Antibody variants against centipede phospholipase A2

The target is phospholipase A2 SSD1043 from Scolopendra dehaani.

Target sequence: SLANFFFMTLTAAKRSPQEYDGYGNYCGWGGEGTPVDSIDRCCQVHDNCYGTVNENECGHYIRNVKLIDYDWHMEGTEIVCDPKDDACGRALCKCDKDIIDCFNENDKDYNPEYNKVIG

Starting antibody Fv, numbered sequentially along each chain: VH: QVQLVQSGAEVKKPGASVKVSCKASGYTSTINFINWMRQAPGQGLEWMGYIYLDSGFKTYADKFQGRVTFTLDTSISTAYMELSRLRSDDTAVYYCARMSPILDLGLPWVDIWGQGTLVTVSS VL: DVVMTQSPLSLPVTLGQPASISCRSSQSLLSSRGTDRLHWYLQKPGQSPQLLIYLLSKRYSGVPDRFSGSGSGTDFTLKISRVEAEDVGVYYCMQSRPVSWTFGQGTKLEIK

Computed backbone of the complex, before any changes:
Amino acid sequence: SLANFFFMTLTAAKRSPQEYDGYGNYCGWGGEGTPVDSIDRCCQVHDNCYGTVNENECGHYIRNVKLIDYDWHMEGTEIVCDPKDDACGRALCKCDKDIIDCFNENDKDYNPEYNKVIG
Amino acid sequence: QVQLVQSGAEVKKPGASVKVSCKASGYTSTINFINWMRQAPGQGLEWMGYIYLDSGFKTYADKFQGRVTFTLDTSISTAYMELSRLRSDDTAVYYCARMSPILDLGLPWVDIWGQGTLVTVSS
Amino acid sequence: DVVMTQSPLSLPVTLGQPASISCRSSQSLLSSRGTDRLHWYLQKPGQSPQLLIYLLSKRYSGVPDRFSGSGSGTDFTLKISRVEAEDVGVYYCMQSRPVSWTFGQGTKLEIK
């Protein structure tokens, strides 16, 4: 869920969630055009990940994938998705883990001028 | 030493709205989320949702979706809960509470509660 | 939603005697880290609820060691080793999955 993603970001990302929300063309609501940098590409990939999971692993759910709960925890600095979740939960967790890993890997490229809310 | 102080009791008619405030004081840097709960007379506690004070990210309990709105005024460290289209069964004491500051486990709870606000809905 | 069921709903206890309150969840509360997402609150007469036990068995600051929590998965117990007059009130268990929180119905503890 978005709640799971929000807590995961607070725990595991190098920056706070509001530093990513509203960033570039893809971080936040909607998205079109060319990603402005590597951080924005992380968000584009994440948007596509949710779209894919919604059609496949979560395709049997009536609820919006942003409302579906999953479990995760930290092992050191690594985000670990719970193998006991169903296929939908595991796939959503992986989408969220991957964007946070992407953010951290590309943190040197973060430019506050691309954040429409803060910048 | 952290305190949450809520607005006073209110009497409303069915169909109206109510807005309850929750002002934080003390070490407010330890307050990241405010949760809202309610308790009807003689009944148990019911969770309504939470709001993240920094960005306004919020989650509403399914039962209240479409009728409840959480807002903030960060300049005065105050969170608000507004419940619309009030019914007599919305009569309750409404509470705000601080979510635990330990987020590294992803396992939230509430520790500091406001004093409660009685909202009475009657014709 | 996870349904939380407490028993008993009314618990009269003789001062100085032990008390035990049961809480059962409709789904496992065990997190992927191995910690149960189960908490206990006390609401004394005329007061706001106060935290007693968090994450199954951890006592909150200032809570006497006569309070203990135990259980696993779906079955949980709050124990009071020796009930004192100040322990009167309604006890609630609560589960805290990030998407939806639920409380038990409450157990009213009284001195008889």

Every structure and binding outcome here comes from computation, not experiment.

Round 1: What does light-chain P98V do in CDR-L3?

Prediction: The swap is expected to reduce affinity sharply. Proline rests against target F7, while the valine variant has no reliable placement. The proline ring may both fit F7 and shape the loop.

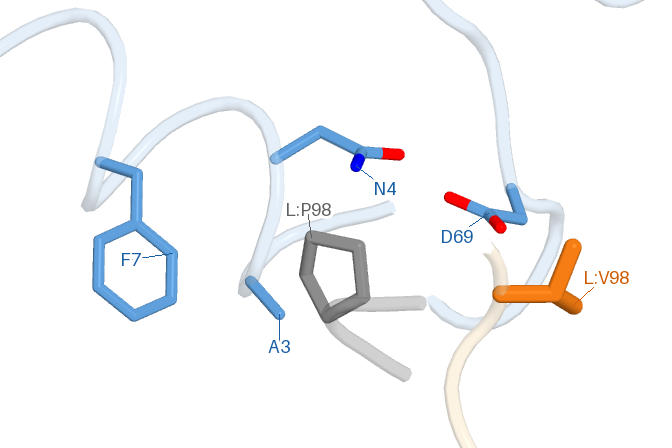
Light-chain P98V overlaid on the baseline pose near target F7 and D69, with the old side chain gray, the new one orange and target residues blue. Each close-up shows one of several predicted models, with close polar atoms joined by dashes; the text counts only contacts that most of the models share.

Round 2: How does light-chain R33G fare in CDR-L1?

Prediction: Predicted affinity is much higher, and this becomes the baseline. Arginine lies against target H73 and hydrogen-bonds to the M74 backbone. Glycine only grazes H73, but neighbouring light-chain S32 gains a bond to the H73 backbone, while heavy-chain D54 loses its packing with target Q18. Glycine's flexibility may let the loop settle along the target strand.

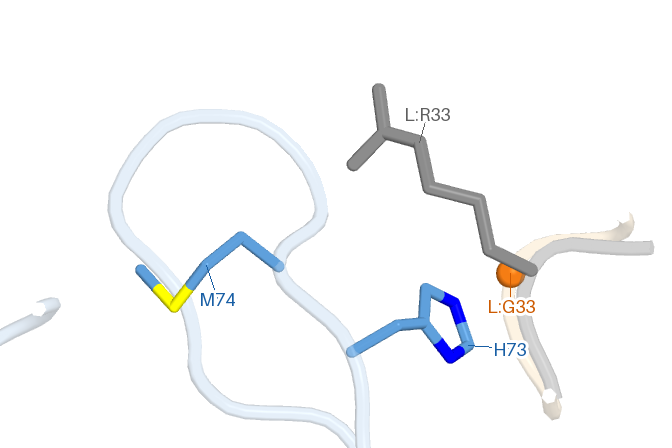
Light-chain R33G beside target H73 and M74.

Round 3: What if heavy-chain F33G joins light-chain S31I and S32G?

Prediction: Predicted affinity is far lower, and the binding mode is uncertain. The swaps remove an aromatic ring that meets target F6, F7 and L10, and the light-chain S32 hydroxyl beside target W72 and H73. They also put a hydrophobic group near target D71. Any of these could contribute.

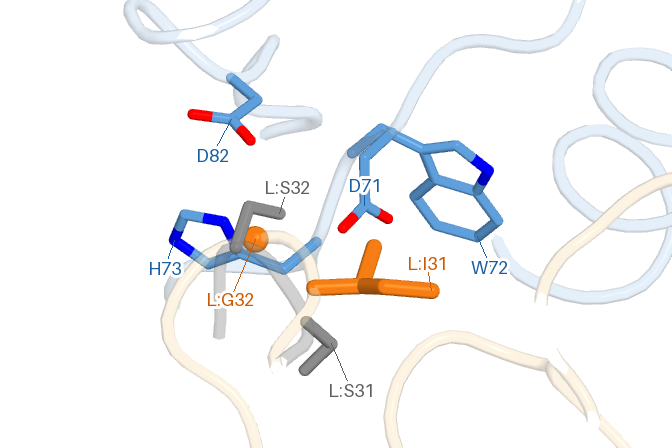
Light-chain S32G and S31I overlaid on the baseline pose near target D71, W72, H73 and D82.

Round 4: What follows from heavy-chain Y52M in CDR-H2?

Prediction: Methionine is expected to reduce affinity greatly, and no dependable complex emerges. Tyrosine covers target F6 and L10, a helical patch that may suit a flat ring better than a flexible chain.

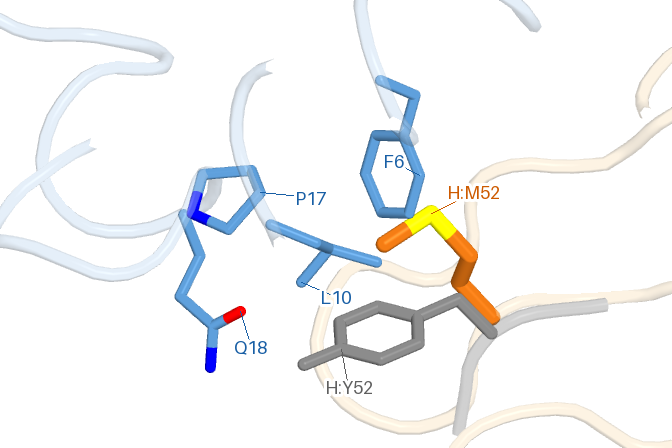
Heavy-chain Y52M overlaid on the baseline pose near target F6 and L10.

Round 5: How about heavy-chain F33L and Y52D with light-chain S32R?

Prediction: Predicted affinity is much lower, with no trustworthy placement. Two rings over target F6 and L10 give way to a smaller hydrophobe and a charge, and a long arginine replaces the serine bonded to target H73. Their effects cannot be separated.

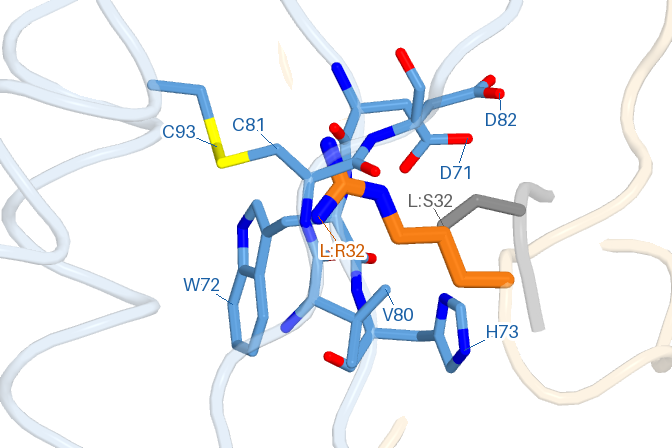
Light-chain S32R overlaid on the baseline pose near target D71, W72, H73 and D82.

Round 6: What does light-chain S31N do in CDR-L1?

Prediction: It is expected to enhance affinity and joins the baseline. Serine just brushes target D71, whereas asparagine hydrogen-bonds to D71 and the W72 backbone. The longer amide's bonds apparently outweigh a cost at light-chain S32, which loses its bonds to the target W72 and H73 backbones and its packing against H73.

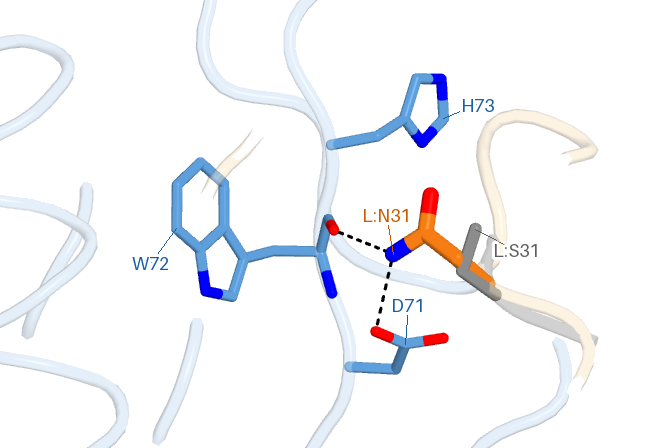
Light-chain S31N beside target D71, W72 and H73.

Round 7: What happens with heavy-chain S55F and F57S plus light-chain R97K?

Prediction: Predicted affinity is far lower, and the new contacts are unresolved. In the baseline, heavy-chain F57 sits against target L2, A3 and F6, heavy-chain S55 skims F6 and Q18, and light-chain R97 forms a salt bridge with target D69. Moving the ring may uncover the helix, and lysine may pair differently despite keeping the charge.

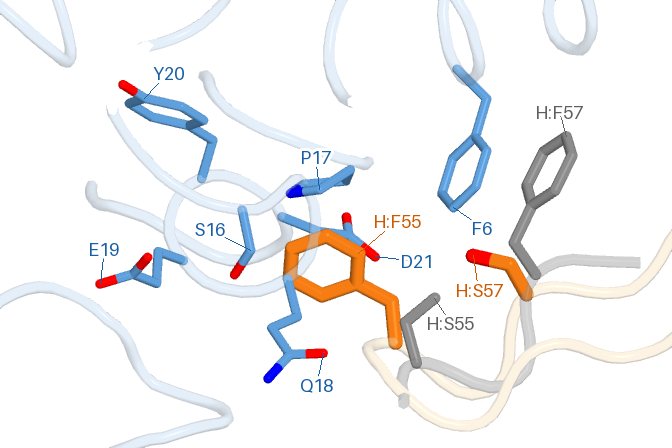
Heavy-chain F57S and S55F overlaid on the baseline pose near target F6 and Q18.

Round 8: How does heavy-chain G106W fare in CDR-H3?

Prediction: Tryptophan is expected to reduce affinity severely, leaving no clear binding mode. Glycine makes only faint contact with target T11 and W72. There may be no room for a large ring, or the loop may need glycine's backbone freedom.

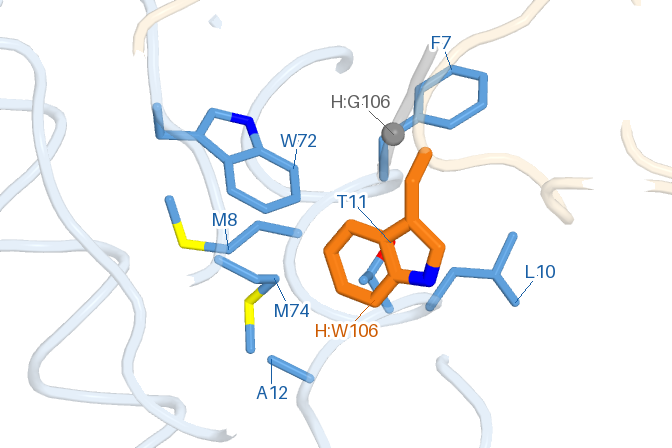
Heavy-chain G106W overlaid on the baseline pose near target T11, W72 and M74.

Round 9: What comes of light-chain G33N?

Prediction: Predicted affinity is lower. Glycine now makes a backbone hydrogen bond to target H73, and asparagine trades it for packing against that histidine, apparently a poor exchange.

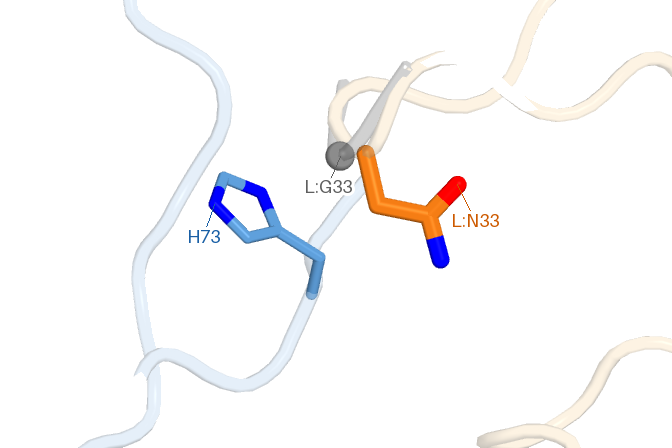
Light-chain G33N beside target H73.

Round 10: And light-chain G33A?

Prediction: Here predicted affinity is much lower. Alanine also replaces the bond to target H73 with packing. Light-chain N31 loses its bonds to target D71 and W72, and light-chain S32 its backbone bond to D71, although light-chain R97 gains a salt bridge there. Since alanine fares worse than the larger asparagine, loop geometry probably matters more than size alone.

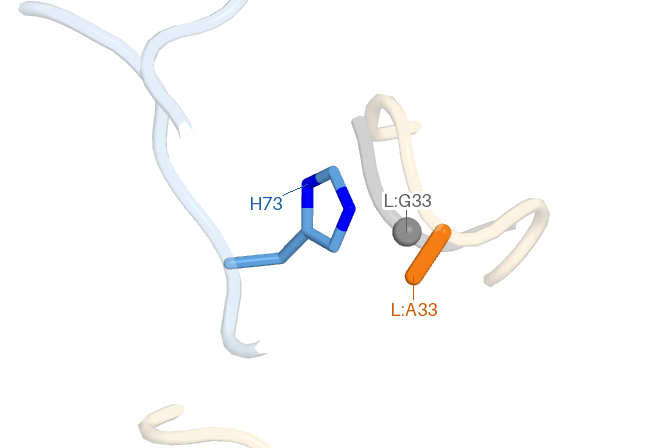
Light-chain G33A beside target H73.

Round 11: What if heavy-chain Y52W and G106Y accompany light-chain R97F?

Prediction: Together they are expected to reduce affinity greatly, and the complex cannot be placed reliably. The heavy-chain swaps add bulk near target F6, L10 and T11, while the light-chain swap removes the charge paired with target D69. No single cause is isolated.

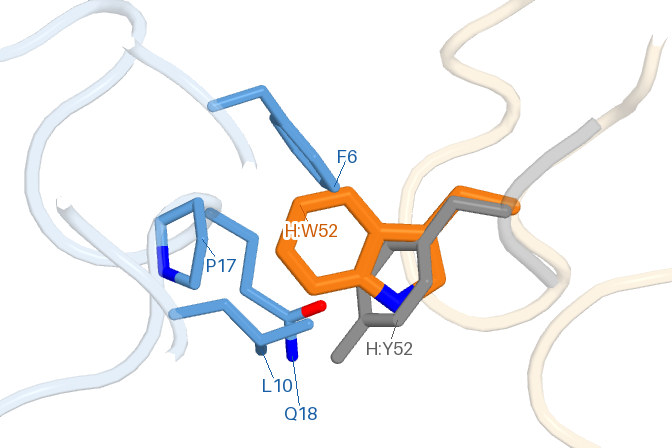
Heavy-chain Y52W overlaid on the baseline pose near target F6 and L10.

Round 12: How do heavy-chain S55Q and P108M fare with light-chain P98V?

Prediction: Predicted affinity is far lower, without a settled pose. Both prolines touch target F7, whereas the serine is peripheral. Light-chain P98V is damaging alone in round 1 and could be enough here.

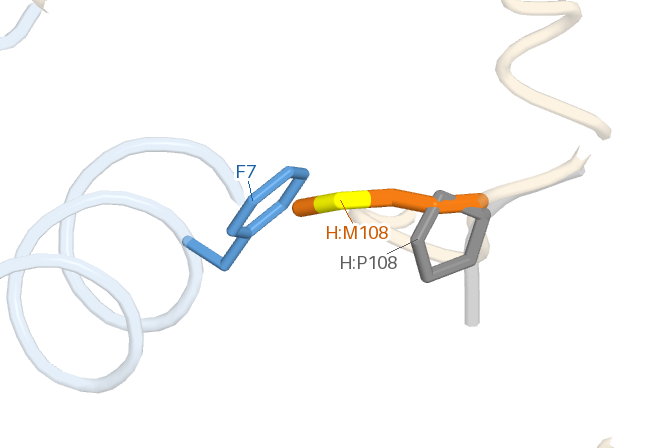
Heavy-chain P108M overlaid on the baseline pose near target F7.

Round 13: What about heavy-chain D54Q with light-chain G33S and T35I?

Prediction: The combination is expected to reduce affinity. Heavy-chain D54 lies against target Q18 in this baseline, and glutamine hardly meets it. Light-chain position 35 has no lasting target contact either way. Serine at light-chain 33 trades the bond to target H73 for packing, and the lost bonds and added salt bridge of round 10 recur, while light-chain S32 gains packing with H73. That resemblance implicates G33S without proving it responsible.

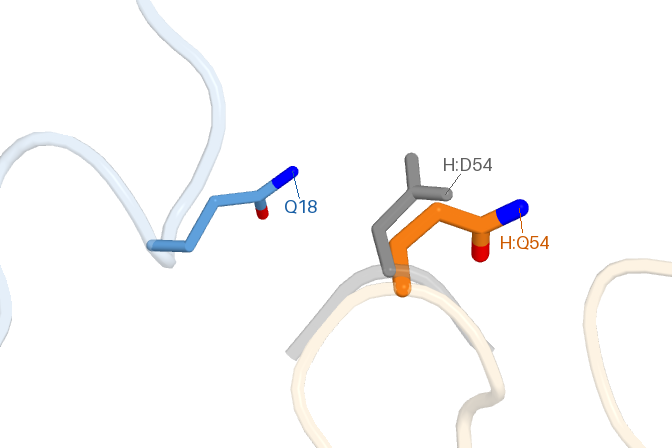
Heavy-chain D54Q beside target Q18.

Round 14: What results from heavy-chain Y50W and L103I with light-chain P98V?

Prediction: Predicted affinity is much lower, and the arrangement is uncertain. The original tyrosine and proline meet target F7, and the leucine meets L10. With P98V present, the two conservative heavy-chain swaps cannot be judged separately.

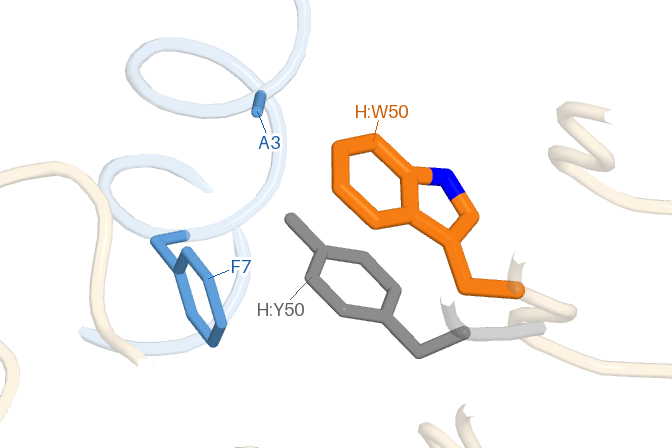
Heavy-chain Y50W near target A3 and F7.

Round 15: What does light-chain P98F do?

Prediction: Phenylalanine is expected to reduce affinity steeply and yields no convincing placement. Proline nestles against target A3 and F7, and a larger hydrophobic surface seems no substitute for its compact shape.

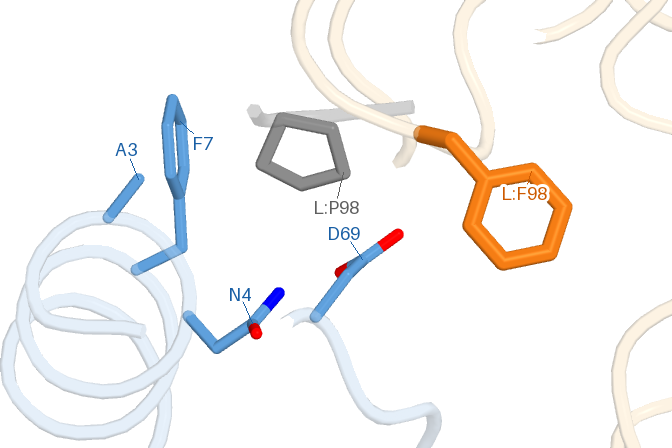
Light-chain P98F overlaid on the baseline pose near target A3 and F7.

Round 16: What happens with heavy-chain L105Q plus light-chain N31S and W101F?

Prediction: Predicted affinity is higher, and all three swaps enter the baseline. Heavy-chain position 105 shifts its glancing contact from target T11 to W72 and M74. Light-chain position 31 gives up its bonds to target D71 and W72, while light-chain S32 regains its bonds to the W72 and H73 backbones and its packing with H73. Neither residue at light-chain 101 steadily touches the target. Because N31S undoes the favorable swap of round 6, the gain may come from the other two, but the contacts do not explain it.

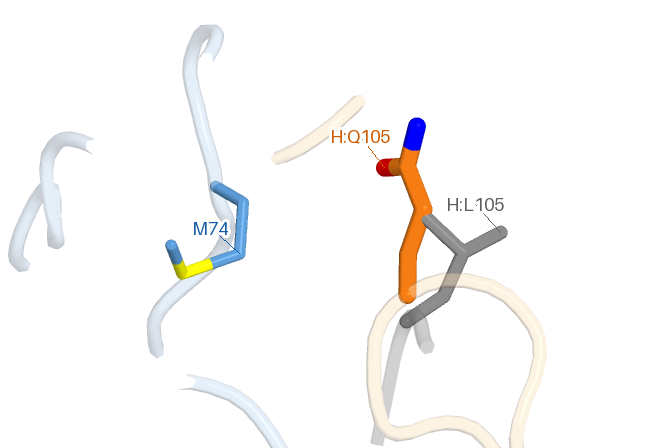
Heavy-chain L105Q beside target M74.

Round 17: How does light-chain P98E fare?

Prediction: Predicted affinity is far lower, with no reliable complex. Glutamate would put a charge where proline meets target F7. Valine and phenylalanine also fare badly, so losing proline itself is the likelier common cause.

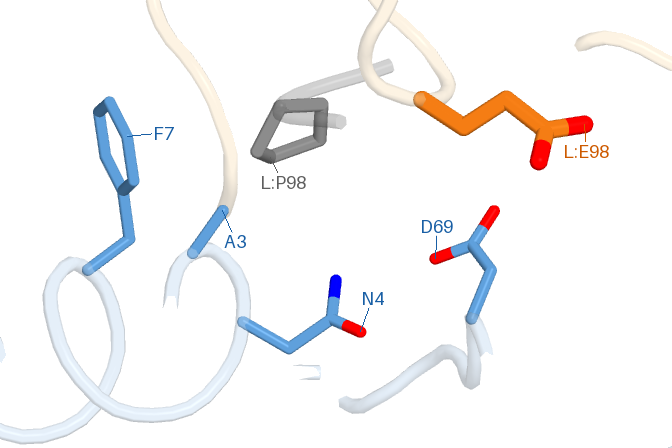
Light-chain P98E overlaid on the baseline pose near target F7 and D69.

The best design is that of round 16, with much higher predicted affinity than the start. It carries heavy-chain L105Q and light-chain R33G and W101F, with light-chain position 31 back at serine.

Final sequence: VH: QVQLVQSGAEVKKPGASVKVSCKASGYTSTINFINWMRQAPGQGLEWMGYIYLDSGFKTYADKFQGRVTFTLDTSISTAYMELSRLRSDDTAVYYCARMSPILDQGLPWVDIWGQGTLVTVSS VL: DVVMTQSPLSLPVTLGQPASISCRSSQSLLSSGGTDRLHWYLQKPGQSPQLLIYLLSKRYSGVPDRFSGSGSGTDFTLKISRVEAEDVGVYYCMQSRPVSFTFGQGTKLEIK

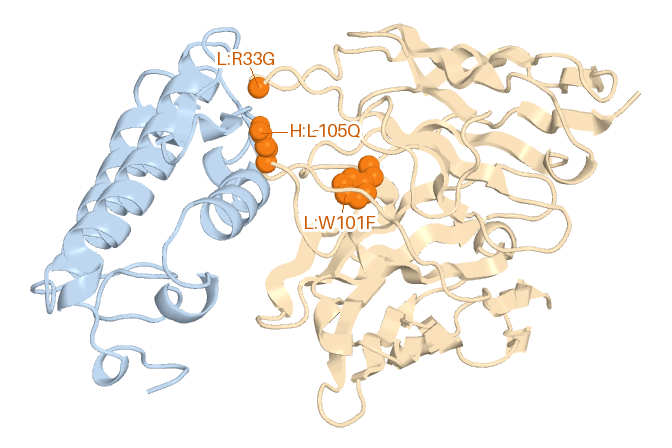
The final complex, with the target pale blue, the binder pale orange and side chains that differ from the start as orange spheres.

The predictions favor a binder that covers the target's hydrophobic helix with rings. Heavy-chain F33, Y50, Y52 and F57 surround target L2, A3, F6, F7 and L10, while heavy-chain M99 and P108 and light-chain P98 close around F7. Single swaps support heavy-chain Y52 and light-chain P98; the case for the others rests on contacts or combined swaps.

Along target D69 to H73, the predictions favor polar partners: light-chain R97 and R37 for salt bridges with D69 and D71, a small hydrogen-bonding serine at light-chain 32, and glycine at light-chain 33. They argue against adding a side chain at that glycine, replacing light-chain P98, stripping rings from the helix contact, or putting a bulky residue at heavy-chain G106.